# Mutating a nanobody against a Fic family protein

The target is a Fic family protein from Bacteroidaceae.

Target sequence: MKDSYTPSHTPSDDDFTSSHDEIQNKSDIMTPQDKVFEFCKSPKSIVEIAEMLGVNDRRWVRKKYIAPFIGIKLQMTIPDEPNSQNQKYVSIEK

Starting nanobody, numbered sequentially along the chain: QVQLQESGGGLVQAGGSLRLSCAGSGRLDDFIMVAWFRQAPGKEREFVSSIFFSSGTTVYRDSVKGRFTIARDNAANAVYLQMNSLKPEDTAVYYCAALDYGDPSYYWGQGTQVTVSS

The two are predicted to dock like this:
């Protein structure tokens, strides 16, 4: 307890509240978008991003994780050929 | 599926301006982006500019930066290309194209002629 006063709150805990309720690991919480941003710190193709996410639907990956972030968190390596077969996406670090 | 129609082309003197419009039979903001391409006689079709609908990000070919501005008007279901400080080398047929979210191929418009006289 860091506070300079004794807290008056006493939540009622059940006797069966156990370590099994520890469902969150603080060091492992990353959203799918955070995973994409970290993964794309080096250039990645749509195929590689989809595989990393475990998603087979490239349309959905483009719609959810790529298109909304172009120019914001991601940039294209070939911006003047948006549909290039060699297109990759890299995170904007600044 | 979408059908695209360009308008606003024509003949203009060097230094002049034109505004091209791209209209769609369906919602343009259902696509990743709309791009403008151009093709001069005897040359390959080349990228000019694009706008991404989700992020609002625009991209320009280096030779048109500062002279051309791409913008969207979602209420009018249109994308336009404002072309200022036009040069004879900008003479081309201009095409708008929409890029689908799937394995991307473009849906192309029919093109509009832009001719810049020296």
């Amino acid at each position: 307890m860091k506070d300079s006063y004794t807290p008056s709150h006493t939540p009622s805990d059940d006797d069966f509240t156990s370590s099994h309720d520890e469902i969150q690991n603080k060091s492992d919480i990353m959203t799918p978008q955070d995973k994409v941003f970290e993964f794309c710190k080096s250039p990645k193709s749509i195929v590689e991003i989809a595989e990393m996410l475990g998603v087979n639907d490239r349309r959905w990956v483009r719609k959810k994780y790529i298109a909304p972030f172009i120019g914001i968190k991601l940039q294209m390596t070939i911006p003047d050929e948006p549909n290039s077969q060699n297109q990759k996406y890299v995170s904007i670090e600044k | 599926q979408v059908q695209l129609q360009e308008s606003g082309g024509g003949l203009v003197q060097a230094g002049g301006s034109l505004r091209l419009s791209c209209a769609g039979s369906g919602r343009l903001d259902d696509f990743i982006m709309v791009a403008w391409f151009r093709q001069a006689p005897g040359k390959e079709r080349e990228f000019v500019s694009s706008i991404f609908f989700s992020s609002g990000t625009t991209v320009y070919r280096d030779s048109v930066k500062g002279r051309f501005t791409i913008a969207r008007d979602n209420a009018a279901n249109a994308v336009y290309l404002q072309m200022n400080s036009l040069k004879p080398e900008d003479t081309a047929v201009y095409y708008c194209a929409a890029l689908d979210y799937g394995d991307p191929s473009y849906y192309w418009g029919q093109g509009t002629q832009v001719t810049v006289s020296s």

All structures and outcomes here are computed rather than measured, with each effect resting on how a predicted interface is rated.

1. In the binder's CDR2, Ser55 touches target Pro68 and Ile72, Thr57 touches Ile70 and Gly71, and both hydrogen-bond to the Ile70 backbone. Does a variant with S55K and T57A gain or lose affinity compared with the parent sequence, the best design so far? It is predicted to lose affinity. Lys55 keeps its packing and Ala57 still meets Ile70, but both hydrogen bonds disappear. Binder Ser54 gains one to the target's Ala67 backbone, apparently too little to replace two hydroxyl anchors.

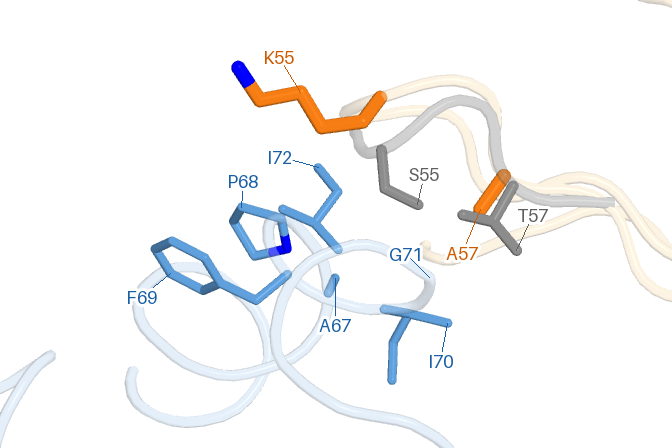
S55K and T57A beside target residues Ala67 to Ile72, with old side chains gray, new ones orange and the target blue. Throughout, dashed lines are the polar contacts of just the one model drawn; the text goes by what most predictions agree on, which may be fewer bonds.

2. Binder Tyr101, in CDR3, lies against the target's helical Arg59, Arg62 and Lys63, and its backbone hydrogen-bonds to Arg62. Could Y101Q weaken the interaction? Yes, the prediction is much weaker binding. No reliable bound structure emerges. An aromatic ring probably gives these long, positively charged side chains a broad resting surface that glutamine cannot supply.

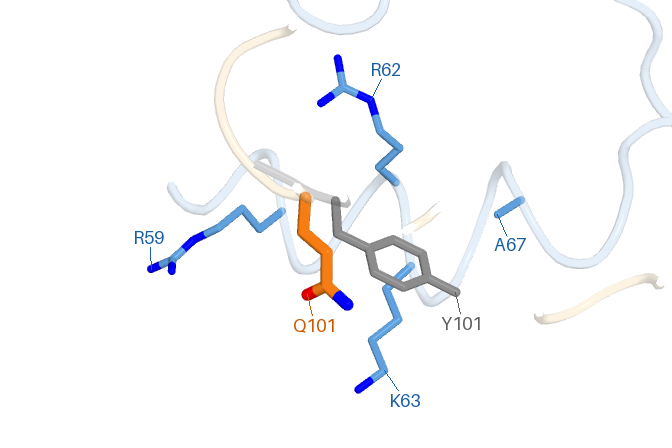
Y101Q with target Arg59, Arg62, Lys63 and Ala67.

3. Binder Thr57 holds the target loop at Ile70 and Gly71, while Tyr106 in CDR3 rests on target Asn83. Do T57S and Y106D improve complementarity? No, modelled binding worsens. Asp106 hydrogen-bonds to Asn83, and target Arg62 gains packing from binder Ile32 and a salt bridge from Asp103. Ser57, however, loses the Ile70 hydrogen bond and the Gly71 contact. Threonine's methyl group may help aim its hydroxyl, though losing the Tyr106 ring could also be responsible.

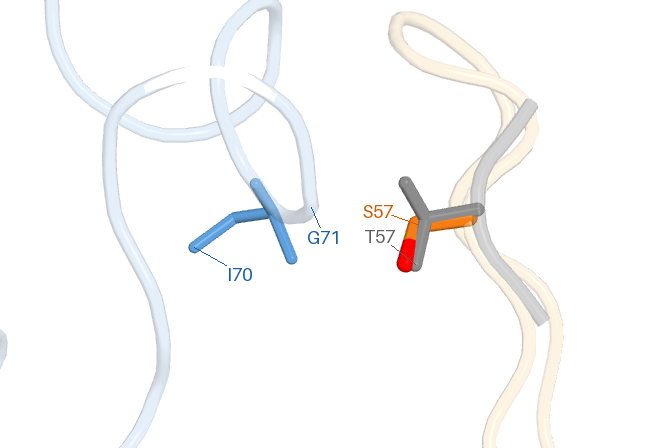
T57S with target Ile70 and Gly71.

4. Binder Ser55 hydrogen-bonds to the target's Ile70 backbone, and Pro104 in CDR3 touches target Asn83. What do S55D and P104N do to affinity? They lower predicted affinity sharply. The complex cannot be modelled with confidence. Aspartate may sit poorly against a largely nonpolar loop, and removing proline may loosen CDR3, but the two effects cannot be separated.

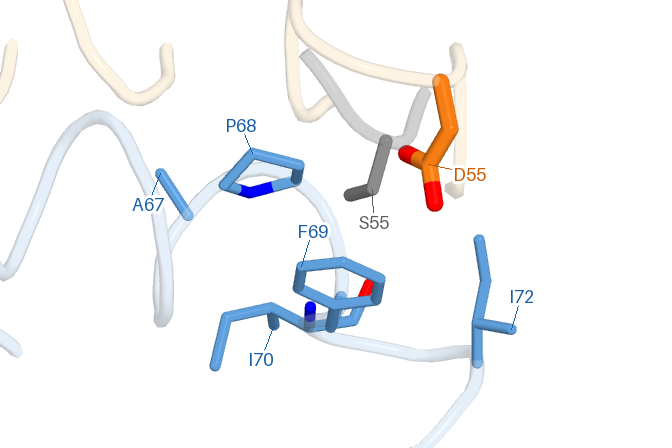
S55D with target Ala67, Pro68, Phe69, Ile70 and Ile72.

5. Binder Phe52, in CDR2, packs against the target's loop residue Ile70 and strand residue Met76. How does F52M change binding? It erodes predicted binding. Met52 touches Ile70 and Ala67 but leaves Met76, while binder Ser54 and Tyr101 also pick up Ala67. A rigid ring seems to span this hydrophobic patch better than a flexible chain.

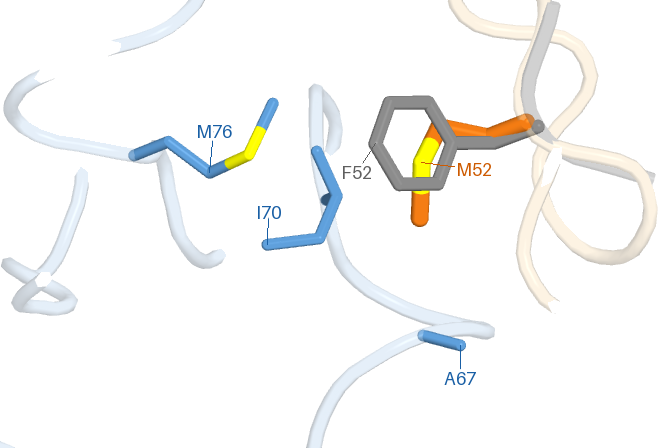
F52M with target Ala67, Ile70 and Met76.

6. Binder Ser54, in CDR2, touches target Pro68. Imagine a variant that differs from the parent sequence only by S54W: how would its affinity compare? It is expected to be far lower. Trp54 still touches Pro68, but neighboring Ser55 no longer does. Rings often stack well on proline, yet this one may be too bulky to let the binder's loop settle.

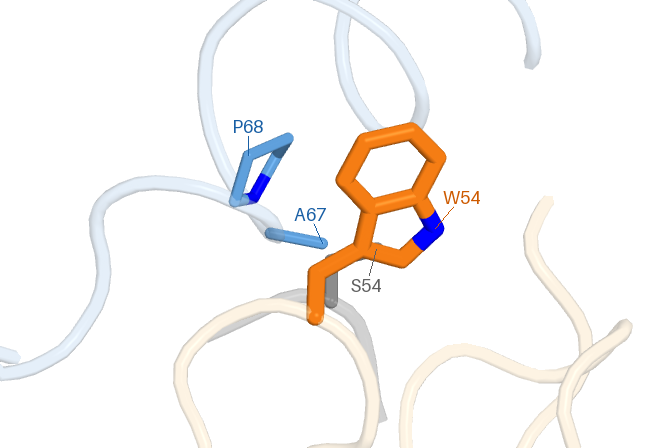
S54W with target Ala67 and Pro68.

7. Binder Ser54 sits against target Pro68, and Asp100 in CDR3 forms a salt bridge with target Arg59. Does a variant with S54G and D100Y gain or lose affinity? It is predicted to lose a great deal. No dependable binding arrangement is found. Tyrosine cannot supply the negative charge that pairs with Arg59, and glycine may make CDR2 too flexible; either could contribute.

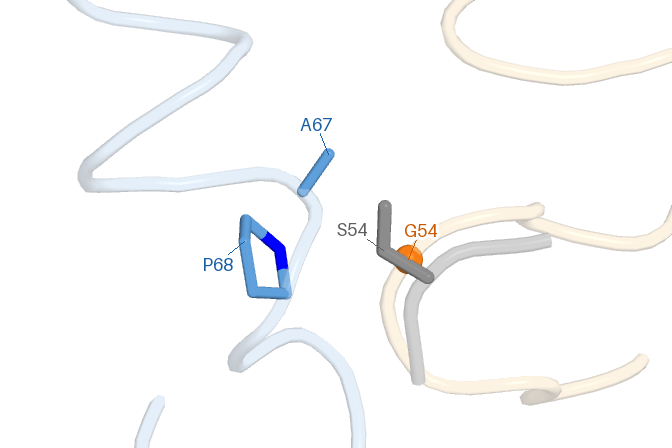
S54G with target Ala67 and Pro68.

8. Binder Met33, in CDR1, packs against Pro82 in a target loop. Could M33L weaken the interaction? That is unlikely; it is predicted to strengthen it, and this variant becomes the parent sequence. Leu33 touches the same proline, so the contacts do not explain the gain. Leucine is similarly hydrophobic but less flexible, and may fit the ring more snugly.

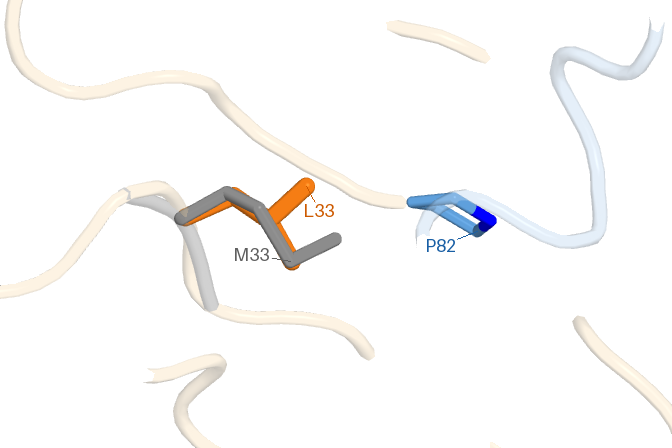
M33L with target Pro82.

9. Binder Leu99, in CDR3, lies against target Pro82 and Asn83. Does L99I improve complementarity? No, predicted binding is much worse. Ile99 keeps both partners, and binder Ile32 even gains packing on target Arg62, so the contacts offer no explanation. Isoleucine branches closer to the backbone, which might disturb the shape of CDR3.

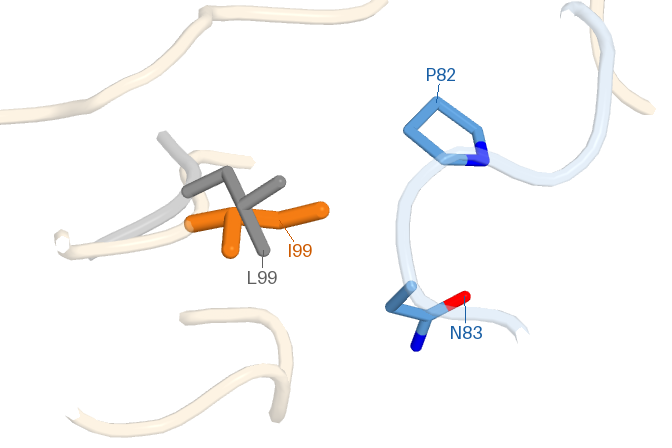
L99I with target Pro82 and Asn83.

10. Binder Ile32, in CDR1, only grazes target Arg62 and Ala67, while Phe52 rests on target Ile70 and Met76. What do I32Y and F52Y do to affinity? They raise predicted affinity, and both join Leu33 in the parent sequence. Tyr32 packs against Arg62 and Ala67, and Tyr52 keeps the old ring's partners. Binder Ser54 now reaches Ala67, and the Pro104 backbone hydrogen-bonds to target Asn83. In exchange, binder Ser55 leaves target Ile72, and Arg62 loses its Gly102 hydrogen bond and Pro104 contact. Tyr32 plausibly fills underused space, but neither mutation is tested alone.

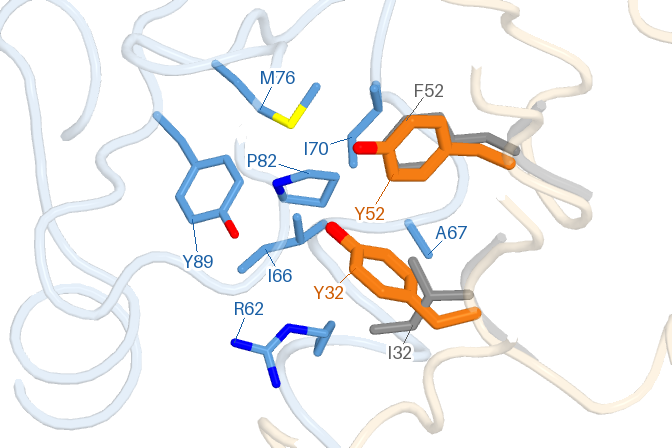
I32Y and F52Y with target Arg62, Ile66, Ala67, Ile70, Met76, Pro82 and Tyr89.

11. Binder Tyr32 packs against target Arg62 and Ala67, and Asp100 pairs with target Arg59. How do Y32R and D100E change binding? They erode predicted binding severely. The variant has no trustworthy docked structure. Arg32 would bring positive charge to an already positive helix, while glutamate keeps aspartate's charge but may be too long for the same pairing.

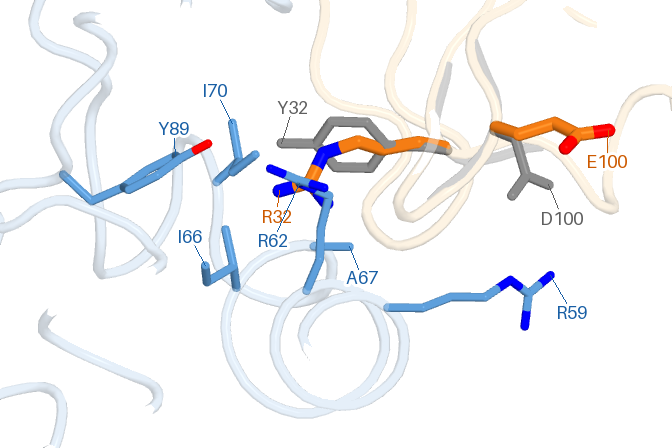
Y32R and D100E, laid onto the parent's pose, with target Arg59, Arg62, Ile66, Ala67, Ile70 and Tyr89.

12. Binder Tyr52 covers target Ile70 and Met76, and Asp100 holds the salt bridge to target Arg59. How would a variant differing only by Y52R and D100G compare with the parent sequence? Its computed affinity is far lower. Its placement on the target is uncertain. Arginine would put a charge on a hydrophobic patch, and glycine removes the salt bridge. Every Asp100 replacement so far has fared badly, though always alongside another mutation.

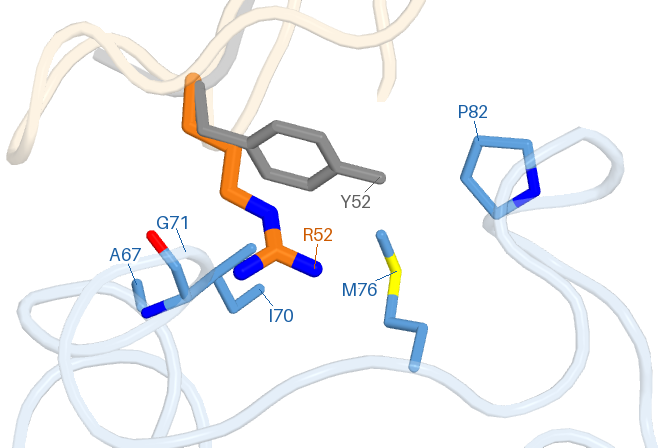
Y52R, laid onto the parent's pose, with target Ala67, Ile70, Gly71, Met76 and Pro82.

13. Binder Tyr32 rests on target Arg62 and Ala67, while Ser55 touches target Pro68 and hydrogen-bonds to the Ile70 backbone. Does a variant with Y32V and S55V gain or lose affinity? It loses heavily in the prediction. Val32 merely brushes Ala67, and Val55 touches Pro68 and Ile72 without the hydrogen bond. Binder Ser54 trades its packing on Ala67 for a hydrogen bond to that residue's backbone. Valine probably lacks the reach needed at one position and the polarity needed at the other.

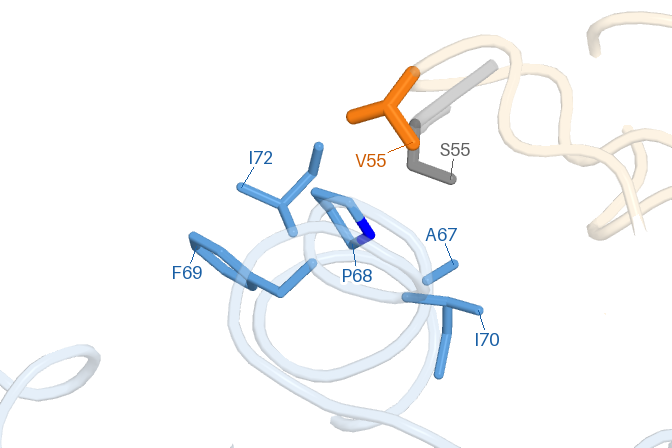
S55V with target Ala67, Pro68, Phe69, Ile70 and Ile72.

14. Binder Tyr52 spans target Ile70 and Met76. Could Y52M weaken the interaction? Yes, it is predicted to. Met52 again touches Ala67 and Ile70 rather than Met76. Binder Tyr32 picks up Met76, Ser54 and Ser55 hydrogen-bond to the Ala67 backbone, and Tyr101 loses Ala67. Methionine has now fallen short of both phenylalanine and tyrosine, suggesting that a ring matters more here than the added contacts.

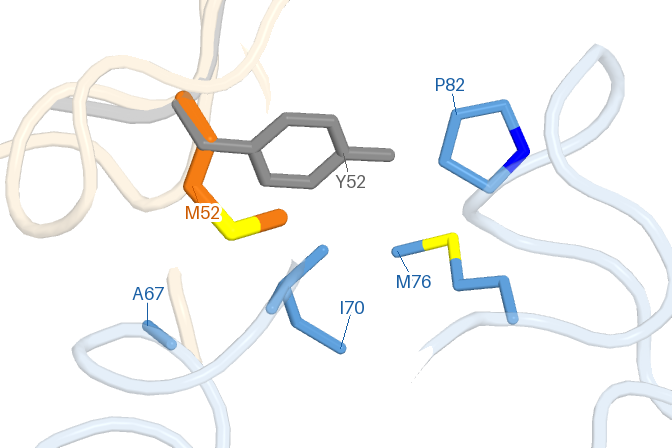
Y52M with target Ala67, Ile70, Met76 and Pro82.

15. Binder Leu99 packs against target Pro82 and Asn83, and the Pro104 backbone hydrogen-bonds to Asn83. Do L99P and P104R improve complementarity? No, modelled binding worsens greatly. Arg104 keeps the backbone bond, but Pro99 makes no lasting contact with the target, and binder Tyr32 and Ser54 lose target Ala67. Moving a proline within CDR3 may reshape the loop as well as costing leucine's packing.

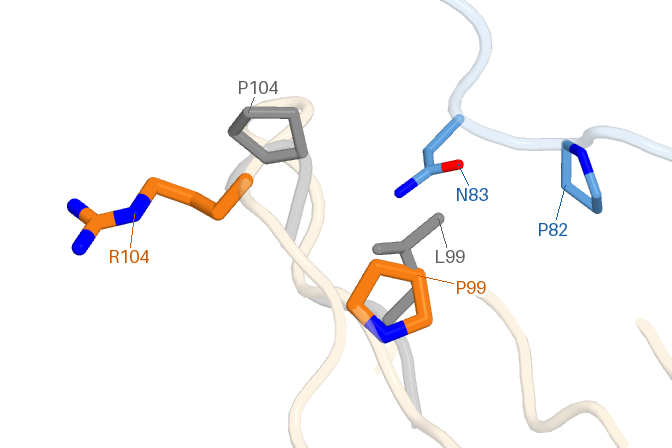
L99P and P104R with target Pro82 and Asn83.

16. Binder Val59, in CDR2, touches Pro79 in a target loop. What does V59I do to affinity? Nothing meaningful; predicted affinity holds steady, and the parent sequence keeps valine. Ile59 touches the same proline, so its extra carbon appears to be tolerated without adding anything useful.

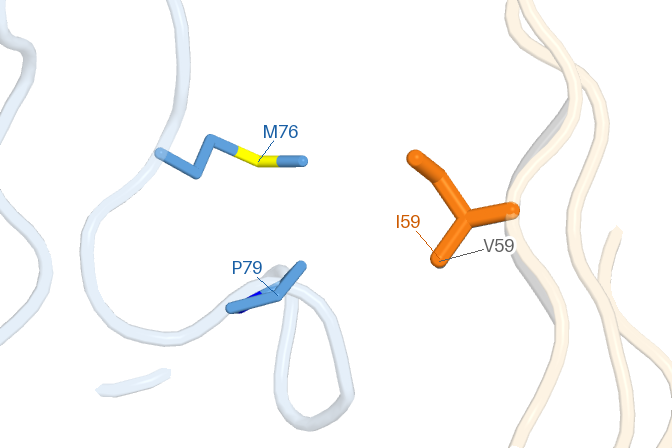
V59I with target Met76 and Pro79.

The best design overall is variant 10, carrying I32Y, M33L and F52Y. Its interface is modelled confidently, and its predicted binding is far better than that of the starting nanobody.

Final sequence: QVQLQESGGGLVQAGGSLRLSCAGSGRLDDFYLVAWFRQAPGKEREFVSSIYFSSGTTVYRDSVKGRFTIARDNAANAVYLQMNSLKPEDTAVYYCAALDYGDPSYYWGQGTQVTVSS

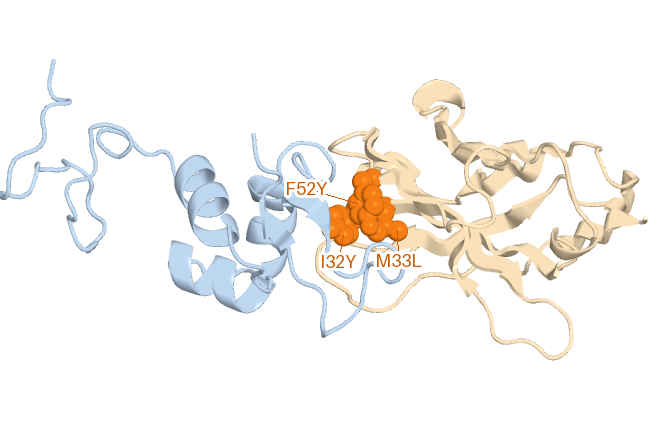
The final complex, with the target pale blue, the binder pale orange and the side chains that differ from the start as orange spheres.

Against the target's positively charged helix, the predictions favor an aromatic ring at binder position 101, lying across Arg62 and Lys63. They also appear to favor aspartate at 100 to pair with Arg59, and tyrosine at 32 to cover Arg62 and Ala67, although these positions change only in paired mutations.

Along the target's Ala67 to Gly71 loop, they favor small polar side chains: serine at binder position 54, and probably Ser55 and Thr57, which hydrogen-bond to the Ile70 backbone. The hydrophobic patch of target Ile70 and Met76 is best served by an aromatic ring at 52.

Around target Pro82, they favor leucine at binder positions 33 and 99. Framework Phe47, never varied, also covers target Asp80 and Pro82, while binder Pro104 and Tyr106 meet target Asn83. Valine and isoleucine serve about equally at 59, against target Pro79.

The clearest things to avoid, each predicted to hurt on its own, are glutamine at 101, tryptophan at 54, isoleucine at 99 and methionine at 52. Paired mutations also argue, less firmly, against replacing Asp100 or Pro104, giving up the hydrogen bonds from 55 and 57, or placing arginine at 32 or 52.